Mutating a minibinder against a zinc ribbon protein

The target is a TFIIB-type zinc ribbon-containing protein from Roseburia intestinalis, or possibly one domain of it.

Target sequence: MDRRKCGCMKTYQTNAVCPKCGKQLLTTDIPAYAFVCPDCDENFYGIEIMDYFGDEFEISAECTKDVFSENLDKLKNLLPDHLMNFIGYDEEVHMVDFGFSRILSSNEVLPFVNALESILNPKMVNKKTDLVQRKE

The starting binder is a helical minibinder of 88 residues: MDKERIREMLDRVEDMVLSAGRKDVRILRAVLMTIQEIRDVLDADLISAELIELHQKYFEKRRDRFESSGYEEIYDALMELLDEAASQ

Computed backbone of the complex, before any changes:
Amino acid sequence: MDRRKCGCMKTYQTNAVCPKCGKQLLTTDIPAYAFVCPDCDENFYGIEIMDYFGDEFEISAECTKDVFSENLDKLKNLLPDHLMNFIGYDEEVHMVDFGFSRILSSNEVLPFVNALESILNPKMVNKKTDLVQRKE
Amino acid sequence: MDKERIREMLDRVEDMVLSAGRKDVRILRAVLMTIQEIRDVLDADLISAELIELHQKYFEKRRDRFESSGYEEIYDALMELLDEAASQ
Repeated sequence: MDRRKCGCMKTYQTNAVCPKCGKQLLTTDIPAYAFVCPDCDENFYGIEIMDYFGDEFEISAECTKDVFSENLDKLKNLLPDHLMNFIGYDEEVHMVDFGFSRILSSNEVLPFVNALESILNPKMVNKKTDLVQRKE
Repeated sequence: MDKERIREMLDRVEDMVLSAGRKDVRILRAVLMTIQEIRDVLDADLISAELIELHQKYFEKRRDRFESSGYEEIYDALMELLDEAASQ
């Protein structure tokens, strides 16, 4: 196997905080771990961060339950797995919701929304993709 | 072979979550994140008792949230999956 230099590894800023120091966690590609605190120089399993993790980034699109069910595999694969930490259908308002574990740039949001529009042809798309301070 | 069984169990729990009513989004998200983490370590041959115990403890403490939301079947399927992963 040809070992390429590690400069090709990607880490992302997240909306999670280190349980030890409160600093923003980054994603990591170290096997078995999900996050790294650069200040503590410590790796964490995802389960260790479960309660230190916000879901401030959401996108929602109108569709029927049937359309959601028919397209679920496509929807699950719109972004790399580590970007999306929730997908679910809300029968009360007829919306599919997507939750994200990290900050999305406009260069990521636009293609995702375009793909949603292509798959679902929604009448409405709601977006909450910027950091928002949450109290309680 | 055991990997295929665990993958089938992961897929089943995931499908249950994706079909569930949205009574408690935070607990549903926790289940999906657990599924993703176990998939990653399964594919990398890095499942460990330490990791699985952390997941078991997390969800055992929160059993009441599953029950109050009507997610009892999801809880049972998830704990069965974690028991199977621990036996590897």

The site spans target loops, helices and strands. It offers nonpolar side chains such as Tyr45, Ile47, Met50 and Phe86, along with charged ones such as Asp51, Lys76 and Asp97. Each mutant is made from the running best and compared with it. All structures and changes in binding here are computed predictions, not measurements.

Q: Met33, in the binder's second helix, rests against the target's Met50 and Phe53. What does Met33Asn do?

A: It is predicted to weaken binding. Asn33 touches the target's Met50 and Ile103 but leaves Phe53, and the binder settles differently, gaining polar contacts elsewhere while losing some made by its Leu18 and Arg22. A short polar amide probably fills this nonpolar spot poorly.

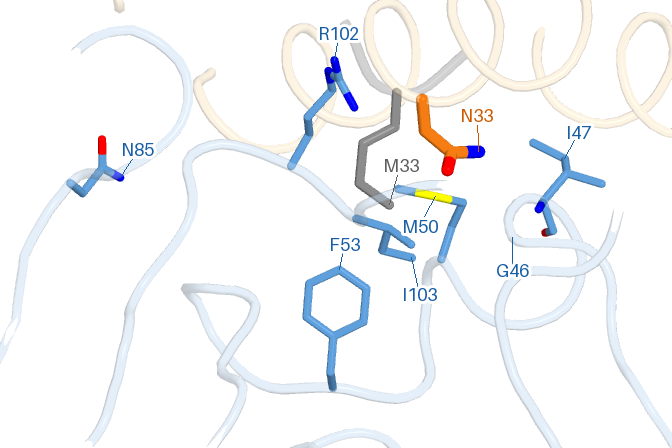
Met33Asn near the target's Met50, Phe53 and Ile103, with the old side chain gray, the new one orange and target residues blue. In every panel, a dashed line is a polar contact in that particular model; the text goes by what most predictions agree on, which may be fewer bonds.

Q: Binder Val25, in the same helix, lies against the target's Phe86. How does Val25Met fare?

A: The mutant underperforms in silico. Methionine still meets Phe86, so the contacts offer no clear explanation, though its longer, more flexible chain may cost more to hold in place.

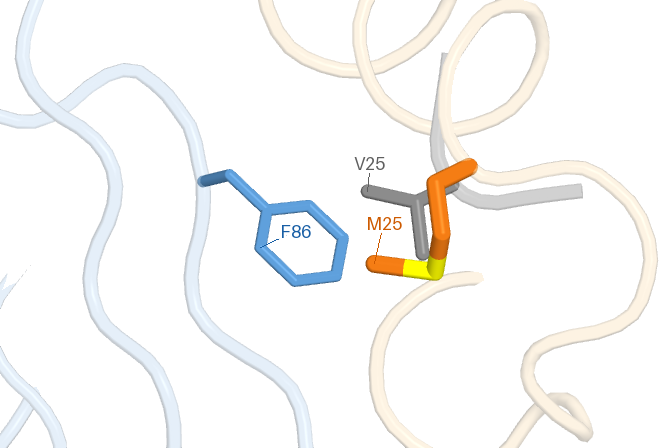
Val25Met beside the target's Phe86.

Q: Gln36, also in the binder's second helix, only grazes the target's Asp81. What about Gln36Lys?

A: It scores below the running best. Lysine could in principle pair with Asp81, but it too only grazes it. Meanwhile binder Leu18 loses the target's Lys76, and binder Arg22 loses Tyr89, so the added charge seems to buy nothing.

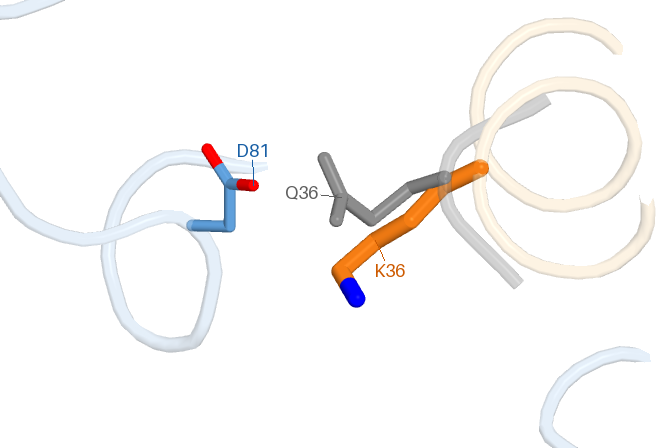
Gln36Lys with the target's Asp81.

Q: Ala30, in the binder's second helix, sits against the target's Met50. What follows from Ala30Val?

A: A large predicted loss follows. The mutant cannot be placed reliably on the target, so its contacts are unknown. There may be no room for a branched side chain, and valine also suits a helix less well than alanine.

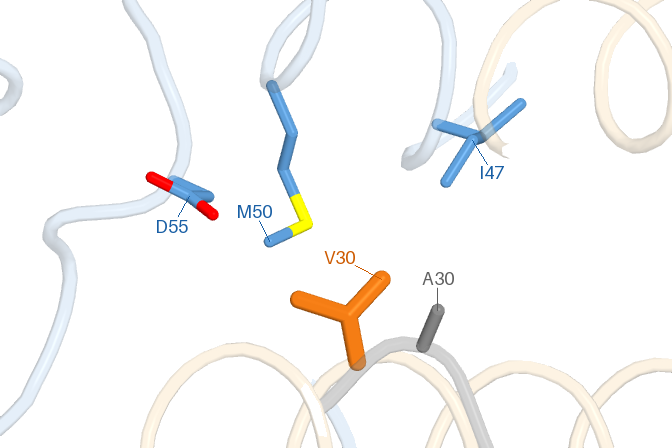
Ala30Val with the target's Ile47, Met50 and Asp55.

Q: Asp40, further along that binder helix, makes no consistent contact with the target. How does Asp40Tyr compare?

A: It is predicted to strengthen binding, and it becomes the running best. Tyr40 lies against the target's Ala32 and hydrogen-bonds to its backbone. The long ring, tipped with a hydroxyl, apparently reaches a loop that aspartate could not.

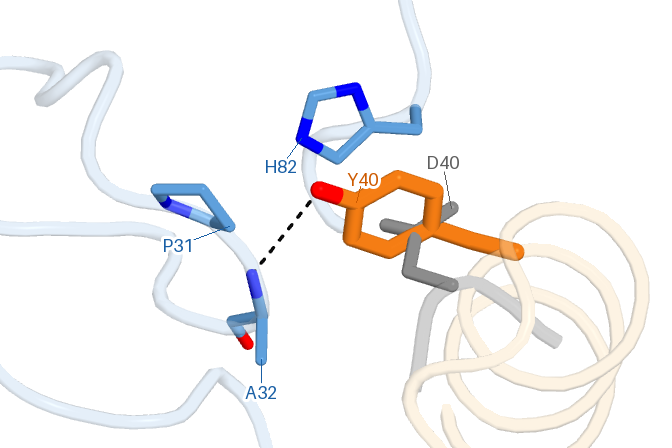
Asp40Tyr with the target's Pro31, Ala32 and His82.

Q: With Tyr40 in place, binder Arg26 in the second helix has no lasting target partner. What does Arg26Lys bring?

A: It brings a predicted loss. Lysine keeps the positive charge and likewise finds no partner, so the contacts leave this result unexplained.

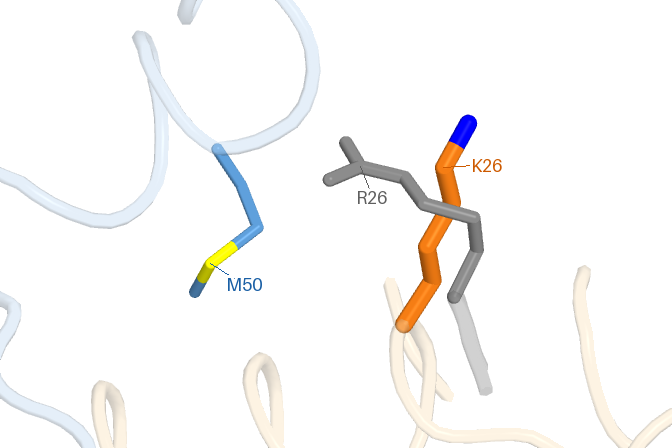
Arg26Lys near the target's Met50.

Q: Phe59, in the binder's third helix, has no regular contact with the target. Does Phe59Tyr matter?

A: Predicted binding is essentially unchanged, and the running best keeps Phe59. Tyrosine just brushes the target's Met50, probably too lightly to count.

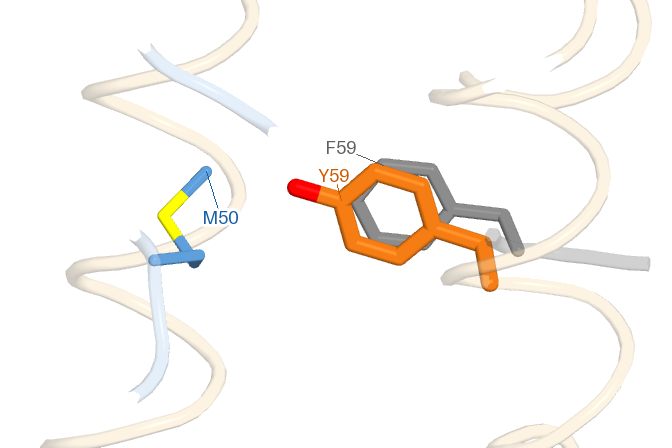
Phe59Tyr near the target's Met50.

Q: Binder Glu50, in the third helix, hydrogen-bonds to the target's Tyr45. What happens with Glu50Met?

A: The mutant scores far below the running best, and no trustworthy bound arrangement emerges. Methionine lacks glutamate's charge and is a poor hydrogen-bond partner. Either could matter, but without a reliable structure the cause stays uncertain.

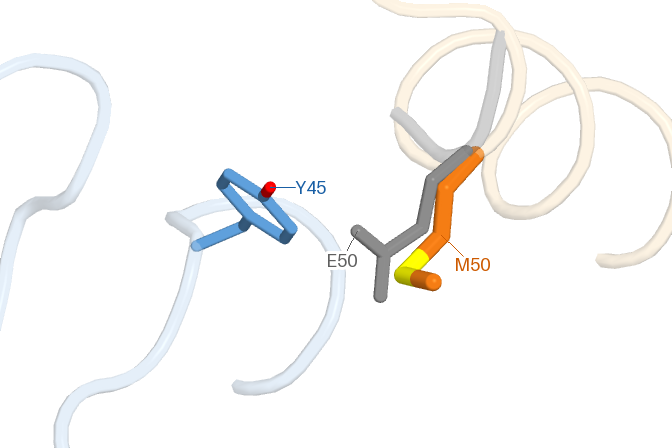
Glu50Met, laid onto the earlier design's pose, beside the target's Tyr45.

Q: Arg29, in the binder's second helix, leans on the target's Phe86. Where does Arg29Thr land?

A: It underperforms badly in silico. Threonine still touches Phe86, so the contacts alone do not account for the drop. Arginine's long chain may cover the ring better, and threonine is also a weaker helix former.

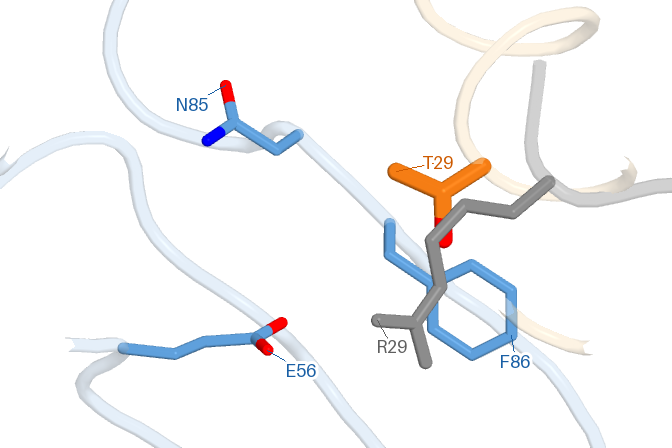
Arg29Thr with the target's Glu56, Asn85 and Phe86.

Q: Glu14, in the binder's first helix, forms a salt bridge with the target's Lys76. What is the effect of Glu14Arg?

A: It is predicted to diminish binding sharply. Arg14 touches Lys76, hydrogen-bonds to its backbone and forms a salt bridge with the target's Asp81. These new contacts seem not to repay the exchange of an attractive pair for neighbouring positive charges.

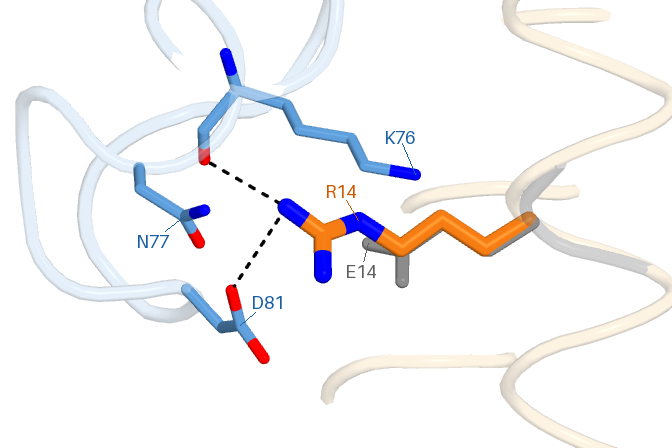
Glu14Arg, with the old binder laid onto the new pose, near the target's Lys76, Asn77 and Asp81.

Q: In the running best, binder Gln36 now touches the target's Met84 and hydrogen-bonds to the backbone of Met84 and Asn85. How does Gln36His do?

A: The predicted loss is large. Histidine lies against the target's Leu83 and Phe86 instead, without those hydrogen bonds. Binder Arg29 gains a salt bridge to the target's Glu58, but binder Tyr40 loses its bond to Ala32. Glutamine's flexible amide, which both donates and accepts hydrogen bonds, likely suits this stretch of backbone better than histidine or lysine.

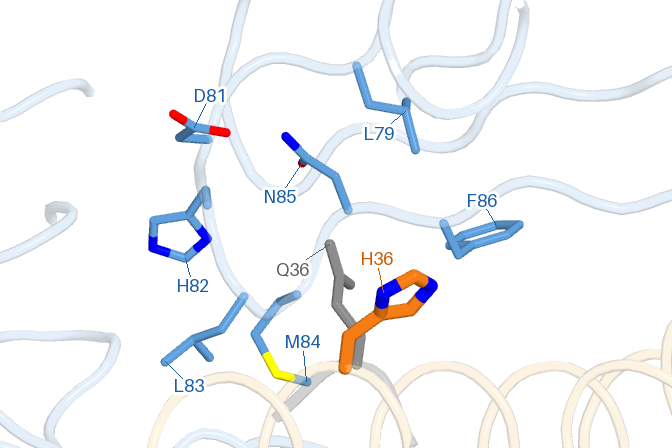
Gln36His with the target's Leu83, Met84, Asn85 and Phe86.

Q: Leu51, in the binder's third helix, nestles against the target's Tyr45. What comes of Leu51Phe?

A: Binding is predicted to weaken greatly. Phe51 still meets Tyr45, and binder Arg26 and Arg29 gain polar contacts. However, binder Glu37 loses contact with the target's Gly46 and its bond to the Ile47 backbone, and Tyr40 loses its bond to Ala32. The bulkier ring may push this end of the interface out of alignment.

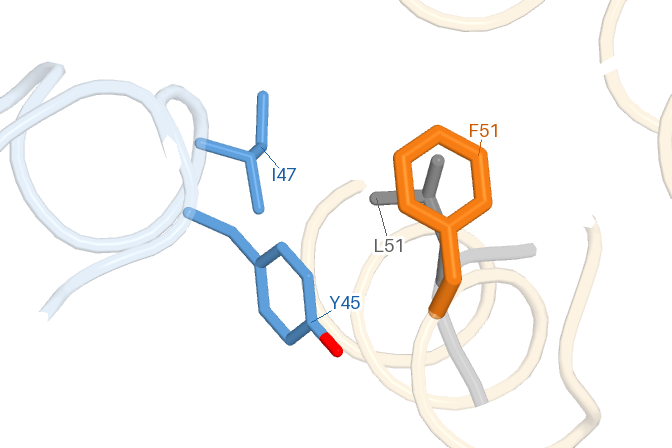
Leu51Phe beside the target's Tyr45 and Ile47.

Q: Binder Tyr40 touches the target's Ala32 and bonds to its backbone. What does Tyr40Thr change?

A: The mutant scores below the running best. Threonine, like the original aspartate, has no dependable target contact. It carries a hydroxyl as tyrosine does, which suggests that reach and ring surface are what this position needs.

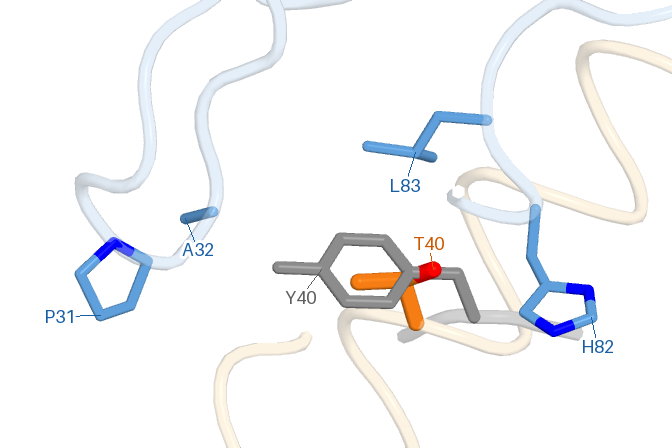
Tyr40Thr with the target's Pro31, Ala32, His82 and Leu83.

Q: Glu37, in the binder's second helix, touches the target's Gly46 and hydrogen-bonds to the backbone of Gly46 and Ile47. What about Glu37Val?

A: It is predicted to diminish binding severely. Valine loses hold of the target. Binder Arg29 picks up the target's Met50, but binder Tyr40 and Tyr58 lose hydrogen bonds and binder Leu46 leaves Ala32. A carboxylate is well suited to backbone NH groups at the start of a helix, so Glu37 probably anchors the region.

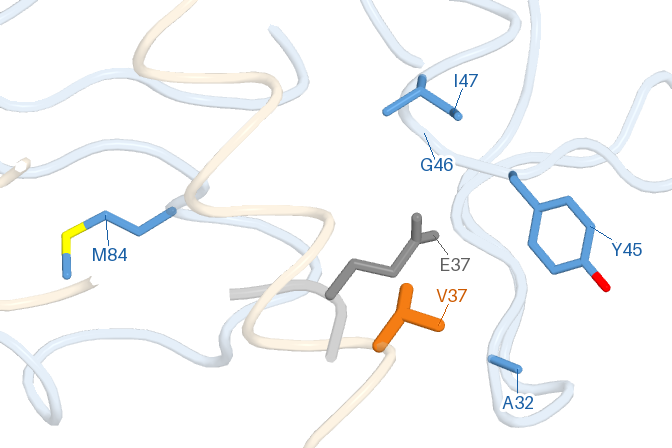
Glu37Val with the target's Tyr45, Gly46 and Ile47.

Q: Binder Met33 now contacts the target's Met50, Phe53 and Met84. How does Met33Phe fare?

A: It outperforms the running best in silico and takes its place. Phe33 keeps those partners and adds the target's Asn85 and Phe86. Binder Arg26 and Arg29 also form salt bridges with the target's Asp55, and Arg29 bonds to the Gly54 backbone. Taken with the asparagine mutant, this suggests a pocket that rewards nonpolar bulk.

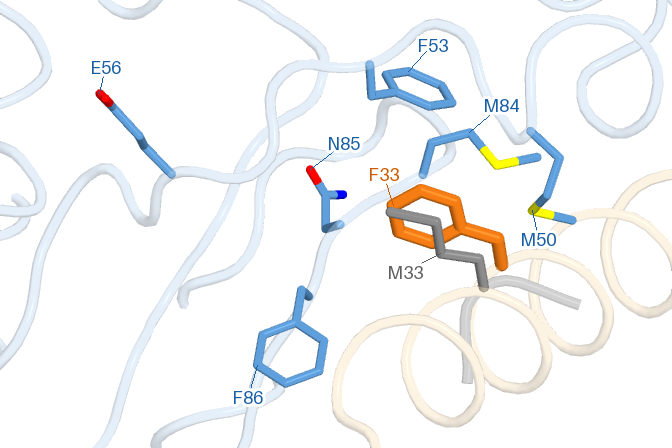
Met33Phe among the target's Met50, Phe53, Met84, Asn85 and Phe86.

Q: With Phe33 and Tyr40 carried forward, binder Glu50 only skims the target's Tyr45. What does Glu50Arg do?

A: The result is a large predicted loss. Arg50 forms a salt bridge with the target's Glu48, but the binder moves: its Leu54 gains Glu48, while its Leu18 leaves Leu72 and Ile87 and its Val25 leaves Phe86. The new pair may come at the expense of distant packing. Since methionine also fares poorly, glutamate itself may matter more than its light contact suggests.

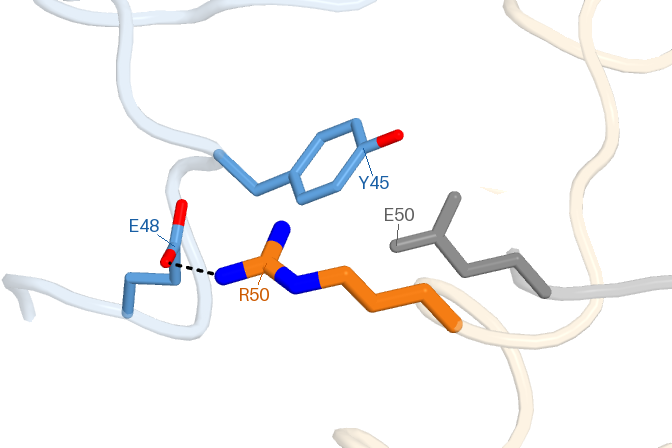
Glu50Arg with the target's Tyr45 and Glu48.

Q: Tyr58, in the binder's third helix, lies across the target's Ile47, Met50 and Asp51 and hydrogen-bonds to Asp51. How does Tyr58Ile compare?

A: It scores far below the running best, and its position on the target cannot be modelled with confidence. Isoleucine has neither the broad ring nor the hydroxyl, and this mutant cannot tell us which matters more.

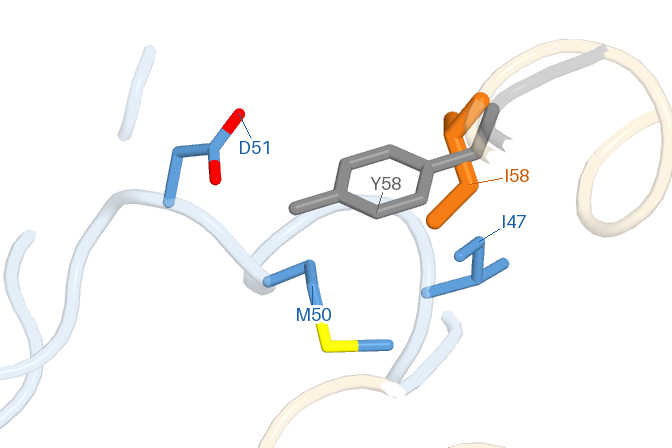
Tyr58Ile, laid onto the earlier design's pose, with the target's Ile47, Met50 and Asp51.

The overall best design is Met33Phe/Asp40Tyr. It scores far above the starting binder in silico, and its interface is predicted with confidence.

Final sequence: MDKERIREMLDRVEDMVLSAGRKDVRILRAVLFTIQEIRYVLDADLISAELIELHQKYFEKRRDRFESSGYEEIYDALMELLDEAASQ

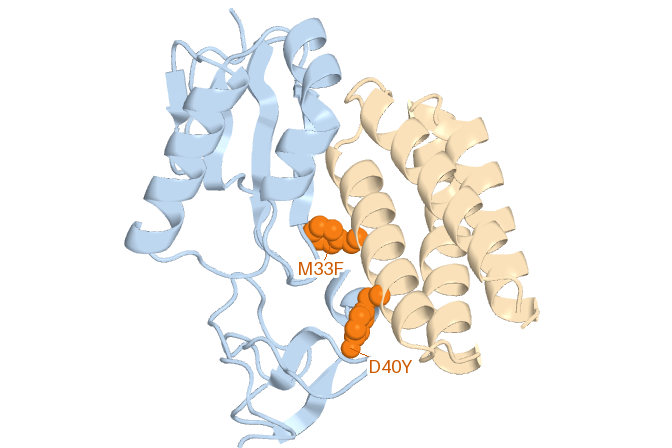
The final complex, with the target pale blue, the binder pale orange and the side chains that differ from the start as orange spheres.

What, then, does this target want from a binder? The predictions favor an interface centred on the second helix. Binder position 33 calls for a large nonpolar ring among the target's Met50, Phe53, Met84 and Phe86, and position 40 for a tyrosine that reaches Ala32. Binder Gln36 and Glu37 supply hydrogen bonds to the target's backbone, while Arg26 and Arg29 pair with its Asp55. On the flanking helices, the predictions favor Glu14 opposite the target's Lys76, Glu50 near Tyr45, and Tyr58 over Ile47, Met50 and Asp51.

They disfavor enlarging binder Val25, Ala30 or Leu51, putting short side chains at 29, 33, 37, 40 or 58, and reversing the charge at 14 or 50. A new salt bridge is not enough by itself: in these models, the mutations that help extend the contact surface while preserving the backbone hydrogen bonds already there.